# Designing a nanobody against an antibiotic biosynthesis monooxygenase

How can a binder grip a surface where nonpolar groups sit among hydroxyls and charges? Burying the former is favorable, but the latter need partners to replace the water they lose. This is the problem posed by a patch of helix, loop and strand on an antibiotic biosynthesis monooxygenase from Microbacteriaceae. All structures and binding effects described here are computed, not measured.

Target sequence: MIVITGGVAVSPDEVAAISAAAADFAAECRKEAGNIDYRLSWDISEPNRIVLNEAWDDVPSYDLHTTQPHVAAWTTLIAAASLEAPAFTKYTATPYTP

Starting nanobody: EVQLVESGGGTVQPGGSLRLSCEVSGTDIDQYIVGWDRQAPGKQRELVATIITRHSIEYADSVKGRFAISRDKDKNTVYLEMNNLKPEDTAVYYCDVEPFLLPGDPDSRSWGQGTQVTVSS

Computed backbone of the complex, before any changes:
């Protein structure tokens, strides 16, 4: 499976508006074929940093996700509010089972 | 498909001015980090100016105060105003775009064919 984690700092004035849009966007992402999970959160220690955690079955499912209209719409919204370039890390991962 | 067309290059004397334009098609530039790079003969490509977000614009130290990057979303175009040009500004100038939320994959960045700027006395 593919796991992505990362985030970006946004203008503090945008936090409330972003929260509403983020909830709707994350819910739409979780309906996509091959999505395992898609979560957007605020960092407790940095309340204007939105944190992303997502997981996908495979690379083709993730690649298809990147082309979706709701991703383009979210990108326009979050880019307008962001203070910096976002940073993400992608992993090939397997659930840990001791 | 994202396509980039640079224009506005030319030959000017030291102290002159040029305005570079980069028309972007196939996408909305509001979804992108946009910028200008340059490459002089025999040198590595270097960053000139970048609009990361409307809140974060960066310039190379060598051009700060002389160059200004801007964009016009209605024309889907990125500009570089270059003032007080110096011989060391002679290079091919490239427009570049990188998707804002599709992280730094080397294949995600798009470049134009470039426009030549020559500053000579």
């Amino acid at each position: 499976m593919i796991v992505i984690t990362g985030g970006v700092a946004v203008s503090p004035d945008e936090v409330a508006a972003i929260s509403a849009a983020a909830a709707d966007f994350a819910a739409e992402c979780r309906k996509e074929a091959g999505n395992i999970d898609y979560r957007l959160s605020w960092d407790i220690s940095e309340p204007n940093r939105i944190v992303l955690n997502e997981a996908w079955d495979d690379v083709p499912s993730y690649d298809l996700h990147t082309t979706q209209p709701h991703v383009a719409a979210w990108t326009t919204l979050i880019a307008a509010a962001s203070l910096e370039a976002p940073a993400f890390t992608k992993y090939t991962a397997t659930p840990y089972t001791p | 498909e994202v396509q980039l067309v640079e224009s506005g290059g030319g030959t000017v004397q030291p102290g002159g001015s040029l305005r570079l334009s980069c028309e972007v098609s196939g996408t909305d530039i509001d979804q992108y980090i946009v910028g200008w790079d340059r490459q002089a003969p025999g040198k590595q490509r270097e960053l000139v100016a970048t609009i990361i977000t409307r809140h974060s614009i960066e310039y190379a130290d060598s051009v700060k105060g002389r160059f200004a990057i801007s964009r016009d979303k209605d024309k889907n175009t990125v500009y570089l105003e270059m003032n007080n040009l110096k011989p060391e500004d002679t290079a091919v100038y490239y427009c570049d775009v990188e998707p804002f939320l599709l992280p730094g994959d080397p294949d995600s960045r798009s470049w134009g064919q470039g426009t030549q700027v020559t500053v000579s006395s």

Numbering is sequential along each chain and follows no antibody scheme. Replacements are always in the binder, within its recognition loops CDR1, CDR2 and CDR3. Each variant is built on the running best, compared with it, and carried forward only where stated.

## I33R + R54T

What happens when CDR1 gains an arginine and CDR2 loses one?

Prediction: The modelled interface deteriorates sharply, with no reliable pose. Binder I33 only grazes target A85, but R54 forms a salt bridge with target E14 and a hydrogen bond to the A80 backbone. Short, neutral threonine cannot supply that bridge, a plausible cause of the decline.

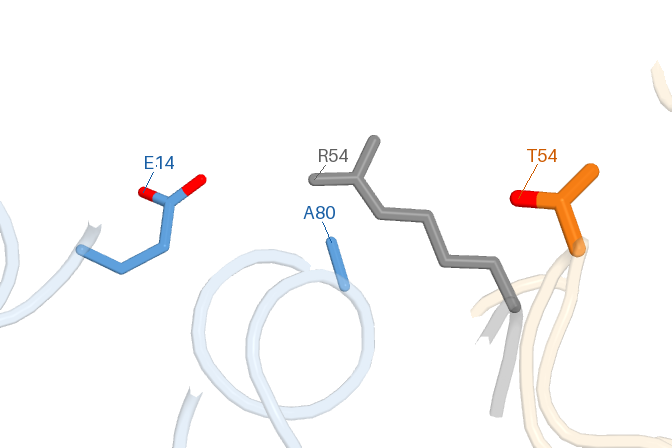
R54T near target E14 and A80, laid onto the earlier pose, with the old side chain gray, the new orange and target residues blue. Here and below, any dashes link polar atoms that lie close in one sampled model; only those that persist from model to model count as bonds in the text.

## H55R + L101F

How do larger side chains fare in CDR2 and CDR3?

Prediction: The modelled interface deteriorates, and the pose is uncertain. Binder H55 hydrogen-bonds to target S11 and rests on L83, while binder L101 nestles against target T75, I78, P86 and F88. Either replacement could crowd its site.

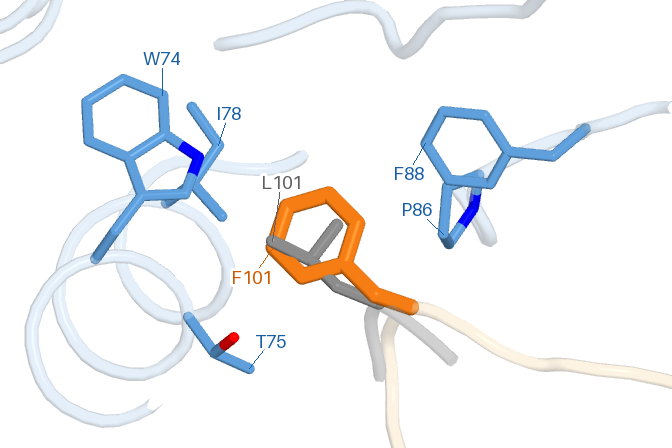
L101F beside target T75, I78, P86 and F88.

## S56N + L101I

What about an amide in CDR2 and a leucine isomer in CDR3?

Prediction: The modelled interface holds about level. Binder N56 hydrogen-bonds to the backbone of target L83, which serine only brushes. Isoleucine, branching nearer the backbone, keeps just target T75 among leucine's partners. Gain and loss may cancel.

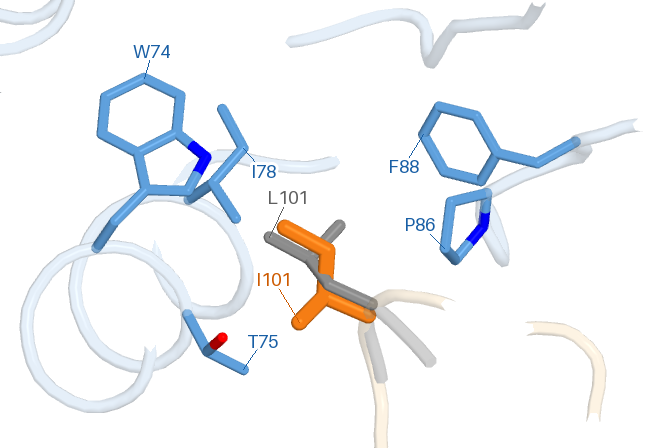
L101I beside target T75, I78, P86 and F88.

## D30G + Q31I

What follows from removing two polar groups from CDR1?

Prediction: The modelled interface deteriorates. Binder I31 keeps glutamine's contact with target T75 but loses A72. Glycine gives up aspartate's faint touch on target T76 and may loosen the loop.

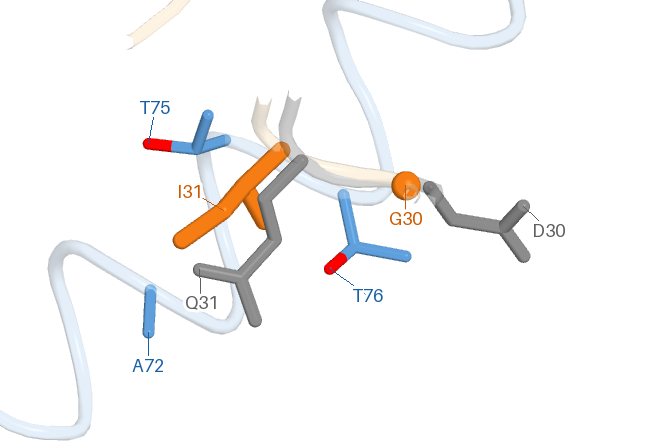
Q31I and D30G near target A72, T75 and T76.

## H55F + L102D

How does a nonpolar ring in CDR2 combine with an acid in CDR3?

Prediction: The modelled interface improves, making this the running best. Binder F55 trades histidine's hydrogen bond for packing across target S11, S82 and L83. Binder D102 exchanges leucine's contact with target T66 for a salt bridge to K90. Broader packing and charge pairing could both contribute.

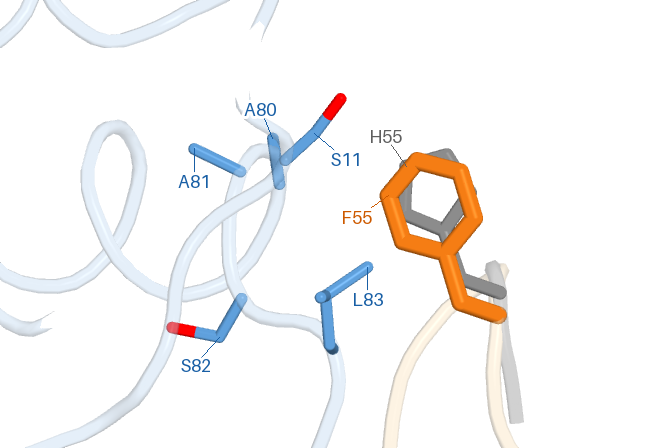
H55F beside target S11, S82 and L83.

## D30M + F100M

What does methionine do in both CDR1 and CDR3?

Prediction: A steep deterioration leaves the modelled interface without a dependable pose. Binder D30 is peripheral, whereas F100 lies against target I78, A79, S82 and P86. A flexible chain probably fills that space less well than a flat ring.

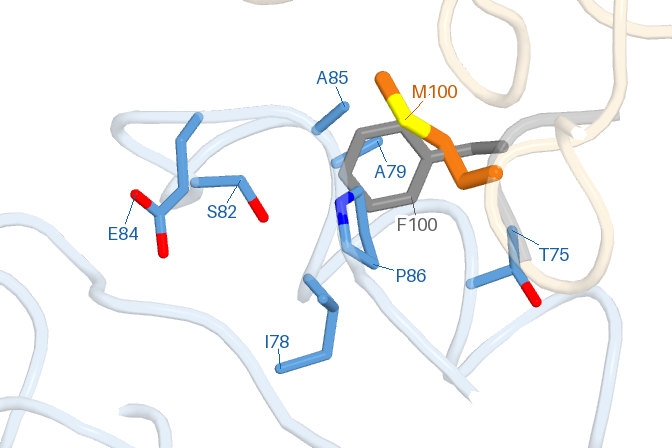
F100M among target I78, A79, S82 and P86.

## F100S + L101I

What if CDR3 swaps its ring for serine and takes isoleucine next door?

Prediction: The modelled interface deteriorates greatly, and placement is uncertain. Serine removes most of binder F100's packing surface, and isoleucine reshapes the neighbor touching target T75 and F88. Because L101I appeared earlier in a neutral variant, F100S is the likelier cause.

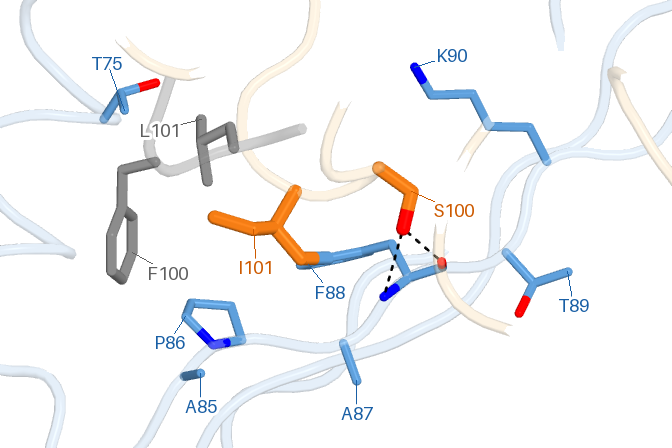
L101I and F100S near target T75, P86 and F88.

## T53V + L101S

What comes of removing a hydroxyl from CDR2 and adding one to CDR3?

Prediction: The modelled interface deteriorates severely, with no convincing pose. Binder T53 hydrogen-bonds to the backbone of target S82 and packs against S82 and E84. Valine mimics its shape but lacks the hydroxyl, while serine strips away binder L101's nonpolar bulk. Either loss could matter.

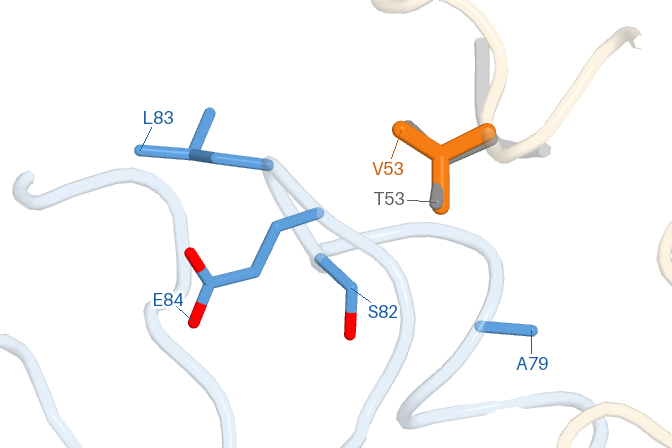
T53V near target S82, L83 and E84.

## F55Y + F100S

How do tyrosine in CDR2 and serine in CDR3 fare together?

Prediction: The modelled interface deteriorates heavily, and its pose is doubtful. Tyrosine adds a hydroxyl to the ring facing target S11 and L83. Losing binder F100's packing could explain the result alone, so tyrosine's effect stays unknown.

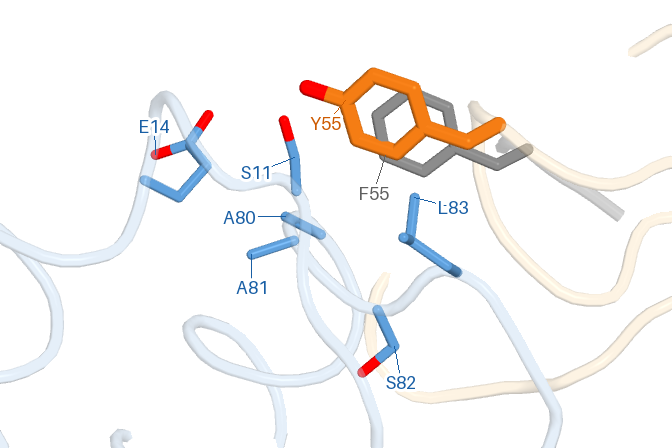
F55Y near target S11, S82 and L83.

## F55R + S56P

What do adjacent arginine and proline do to CDR2?

Prediction: Deterioration of the modelled interface is large, and no pose is trustworthy. Arginine puts a charge where binder F55 covers target L83, while proline constrains the neighboring backbone. Both variants containing R55 decline, suggesting a poor fit without isolating it.

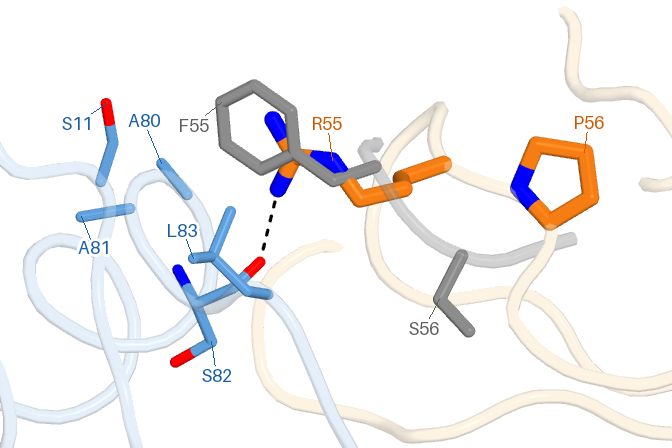
F55R and S56P near target S11, S82 and L83.

## D30Q + P103I

What about a neutral amide in CDR1 and a branched chain for CDR3's proline?

Prediction: The modelled interface improves, and this becomes the running best. Binder Q30 settles against target T76, which aspartate only grazes, and position 103 shifts from target P86 to T75. Binder Q31 and D102 gain hydrogen bonds to target T76 and Y62 respectively, though binder F55 loses target S82. Both loops may seat better against the helix.

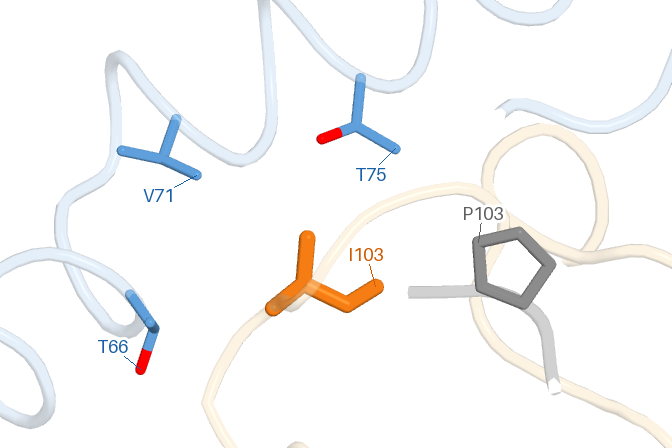
P103I near target T66, V71 and T75, with the old binder laid onto the new pose.

## F55H + F100Y

What if the rings in CDR2 and CDR3 both become more polar?

Prediction: The modelled interface deteriorates sharply. Binder H55 regains its hydrogen bond to target S11. Binder Y100 loses target I78 and S82 and picks up T75, suggesting that the hydroxyl displaces the ring. Binder Q31 also lets go of target T76.

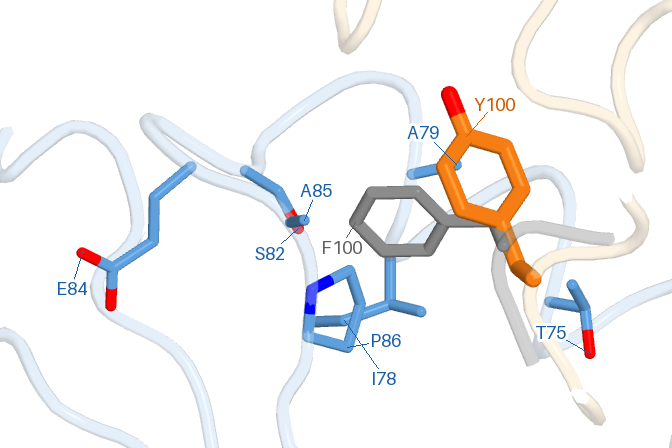
F100Y among target T75, I78, A79, S82 and P86.

## D28L + Q31M

How does a more hydrophobic CDR1 fare?

Prediction: The modelled interface deteriorates greatly. Binder L28 finds no lasting partner, where aspartate skims target T76. Methionine keeps target A72 and T75 but loses glutamine's packing and hydrogen bond at T76. Binder Q30 loses that threonine too, and D102 its bond to target Y62, so the disturbance seems to spread.

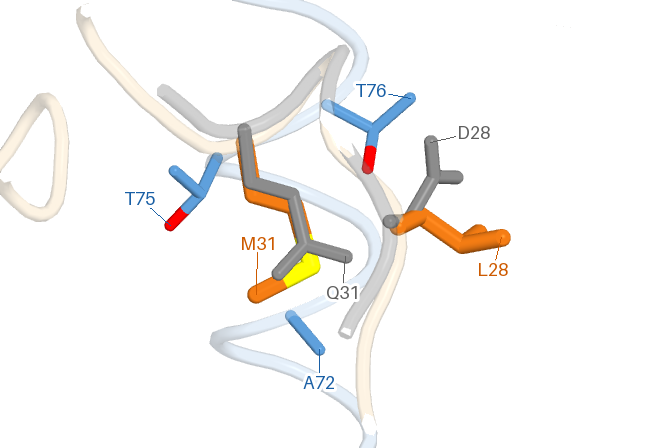
Q31M and D28L near target A72, T75 and T76.

## Q31L + F100L

What does leucine do in both CDR1 and CDR3?

Prediction: A large deterioration leaves the modelled interface with no secure pose. Leucine cannot reproduce binder Q31's hydrogen bond to target T76, and offers less surface than binder F100 to target I78 and P86. Hydrophobicity alone seems insufficient.

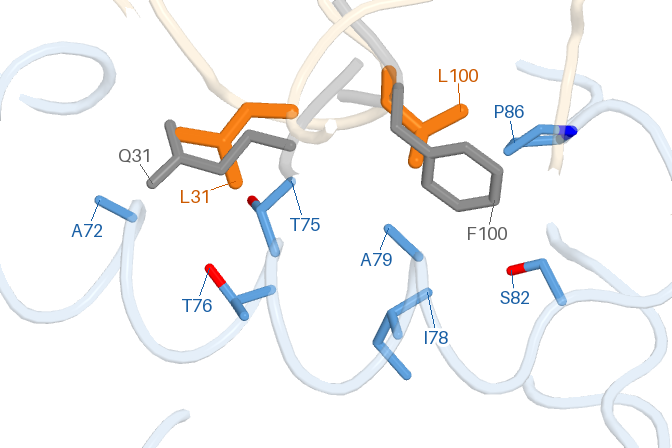
F100L and Q31L near target T75, T76, I78 and P86.

## T53I + G104L

What follows from adding hydrophobic bulk to CDR2 and CDR3?

Prediction: The modelled interface deteriorates severely, and the pose is unresolved. Isoleucine removes the binder hydroxyl that bonds to target S82. Binder G104 hydrogen-bonds through its backbone to target T66, a close approach that leucine may obstruct.

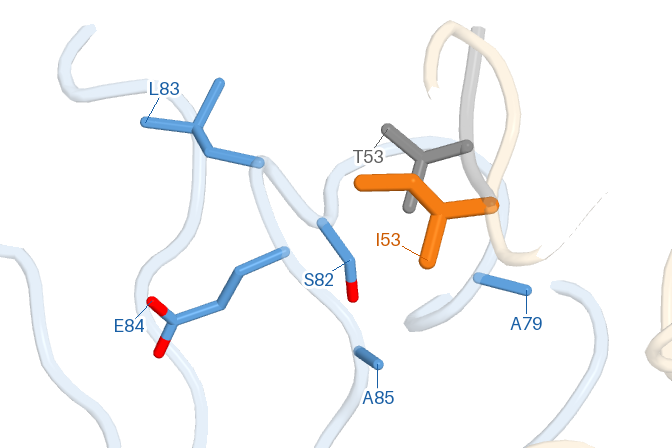
T53I near target S82, L83 and E84.

## S56R + D102R

How does arginine fare in both CDR2 and CDR3?

Prediction: The modelled interface improves, giving a new running best. Binder R56, like serine, only brushes target L83. Binder R102 keeps target T66 but loses Y62 and K90, and binder D105 takes over the salt bridge to that lysine. Binder I103 moves to target P86, and Q31 loses its hydrogen bond. These exchanges do not clearly explain the gain.

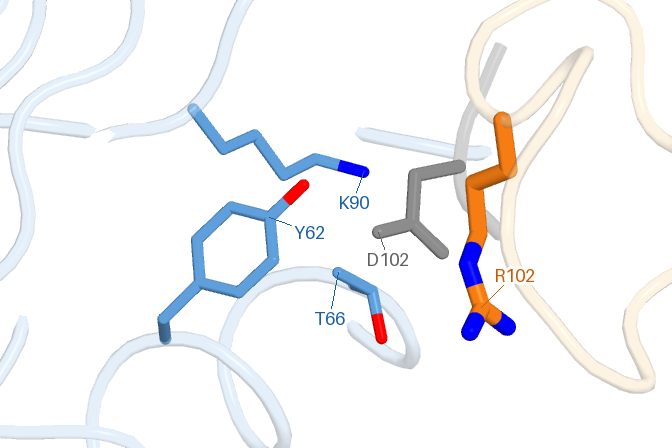
D102R near target Y62, T66 and K90.

## T53D + F100Y

What about an acid in CDR2 with tyrosine in CDR3?

Prediction: The modelled interface deteriorates steeply, with no credible pose. Aspartate replaces binder T53's hydrogen-bond donor with a negative charge near target E84, inviting repulsion. Tyrosine may again sit poorly against target I78.

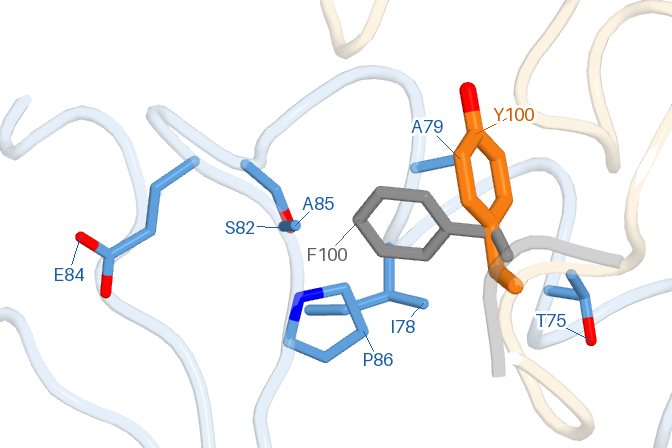
T53D's companion replacement F100Y near target I78, A79, S82 and P86, laid onto the earlier pose.

## I33V + F55I

What do smaller hydrophobic side chains do in CDR1 and CDR2?

Prediction: The modelled interface deteriorates greatly. Binder V33 loses isoleucine's light touch on target A85, and binder I55 keeps target L83 but not S11 or S82. The T53 hydrogen bond and R54 salt bridge from the binder also vanish, suggesting that the ring helps seat CDR2.

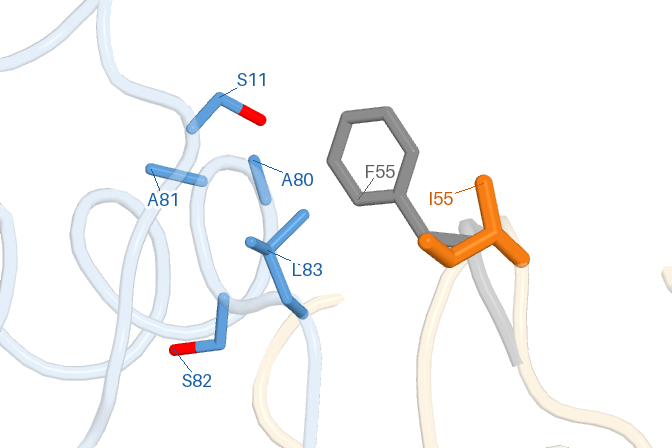
F55I near target S11, S82 and L83.

## What this target wants from a binder

The overall best carries D30Q + H55F + S56R + L102R + P103I. Its modelled interface is confidently placed and improves greatly on the start.

Final nanobody: EVQLVESGGGTVQPGGSLRLSCEVSGTDIQQYIVGWDRQAPGKQRELVATIITRFRIEYADSVKGRFAISRDKDKNTVYLEMNNLKPEDTAVYYCDVEPFLRIGDPDSRSWGQGTQVTVSS

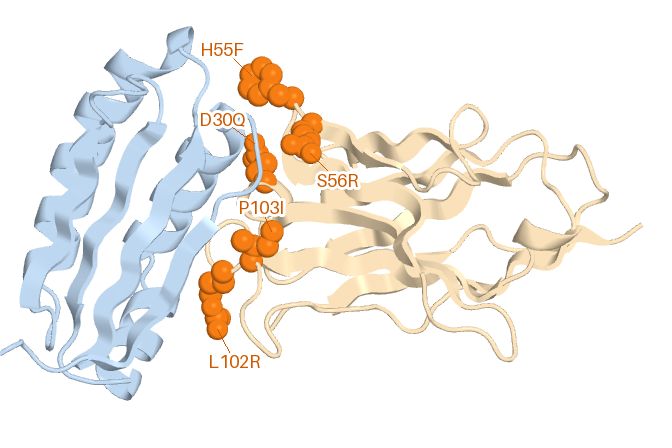
The final complex, with the target pale blue, the binder pale orange and side chains that differ from the start as orange spheres.

Replacements come in pairs, so individual preferences remain inferences. In CDR3, the predictions favor phenylalanine at 100 against target I78, A79, S82 and P86, beside leucine at 101 against target T75, I78 and F88. They also favor glycine at 104 and an acid within reach of target K90, finally supplied by binder D105. Position 102 accommodates either charge, and 103 accepts isoleucine.

In CDR2, they favor threonine at 53 for the target S82 backbone, arginine at 54 for target E14, and phenylalanine at 55 over target S11, S82 and L83. In CDR1, glutamines at 30 and 31 suit the helix around target T76.

The predictions weigh against replacing binder F100, even with tyrosine or leucine, removing T53's hydroxyl, or making position 31 hydrophobic. Every variant that does so deteriorates in the model.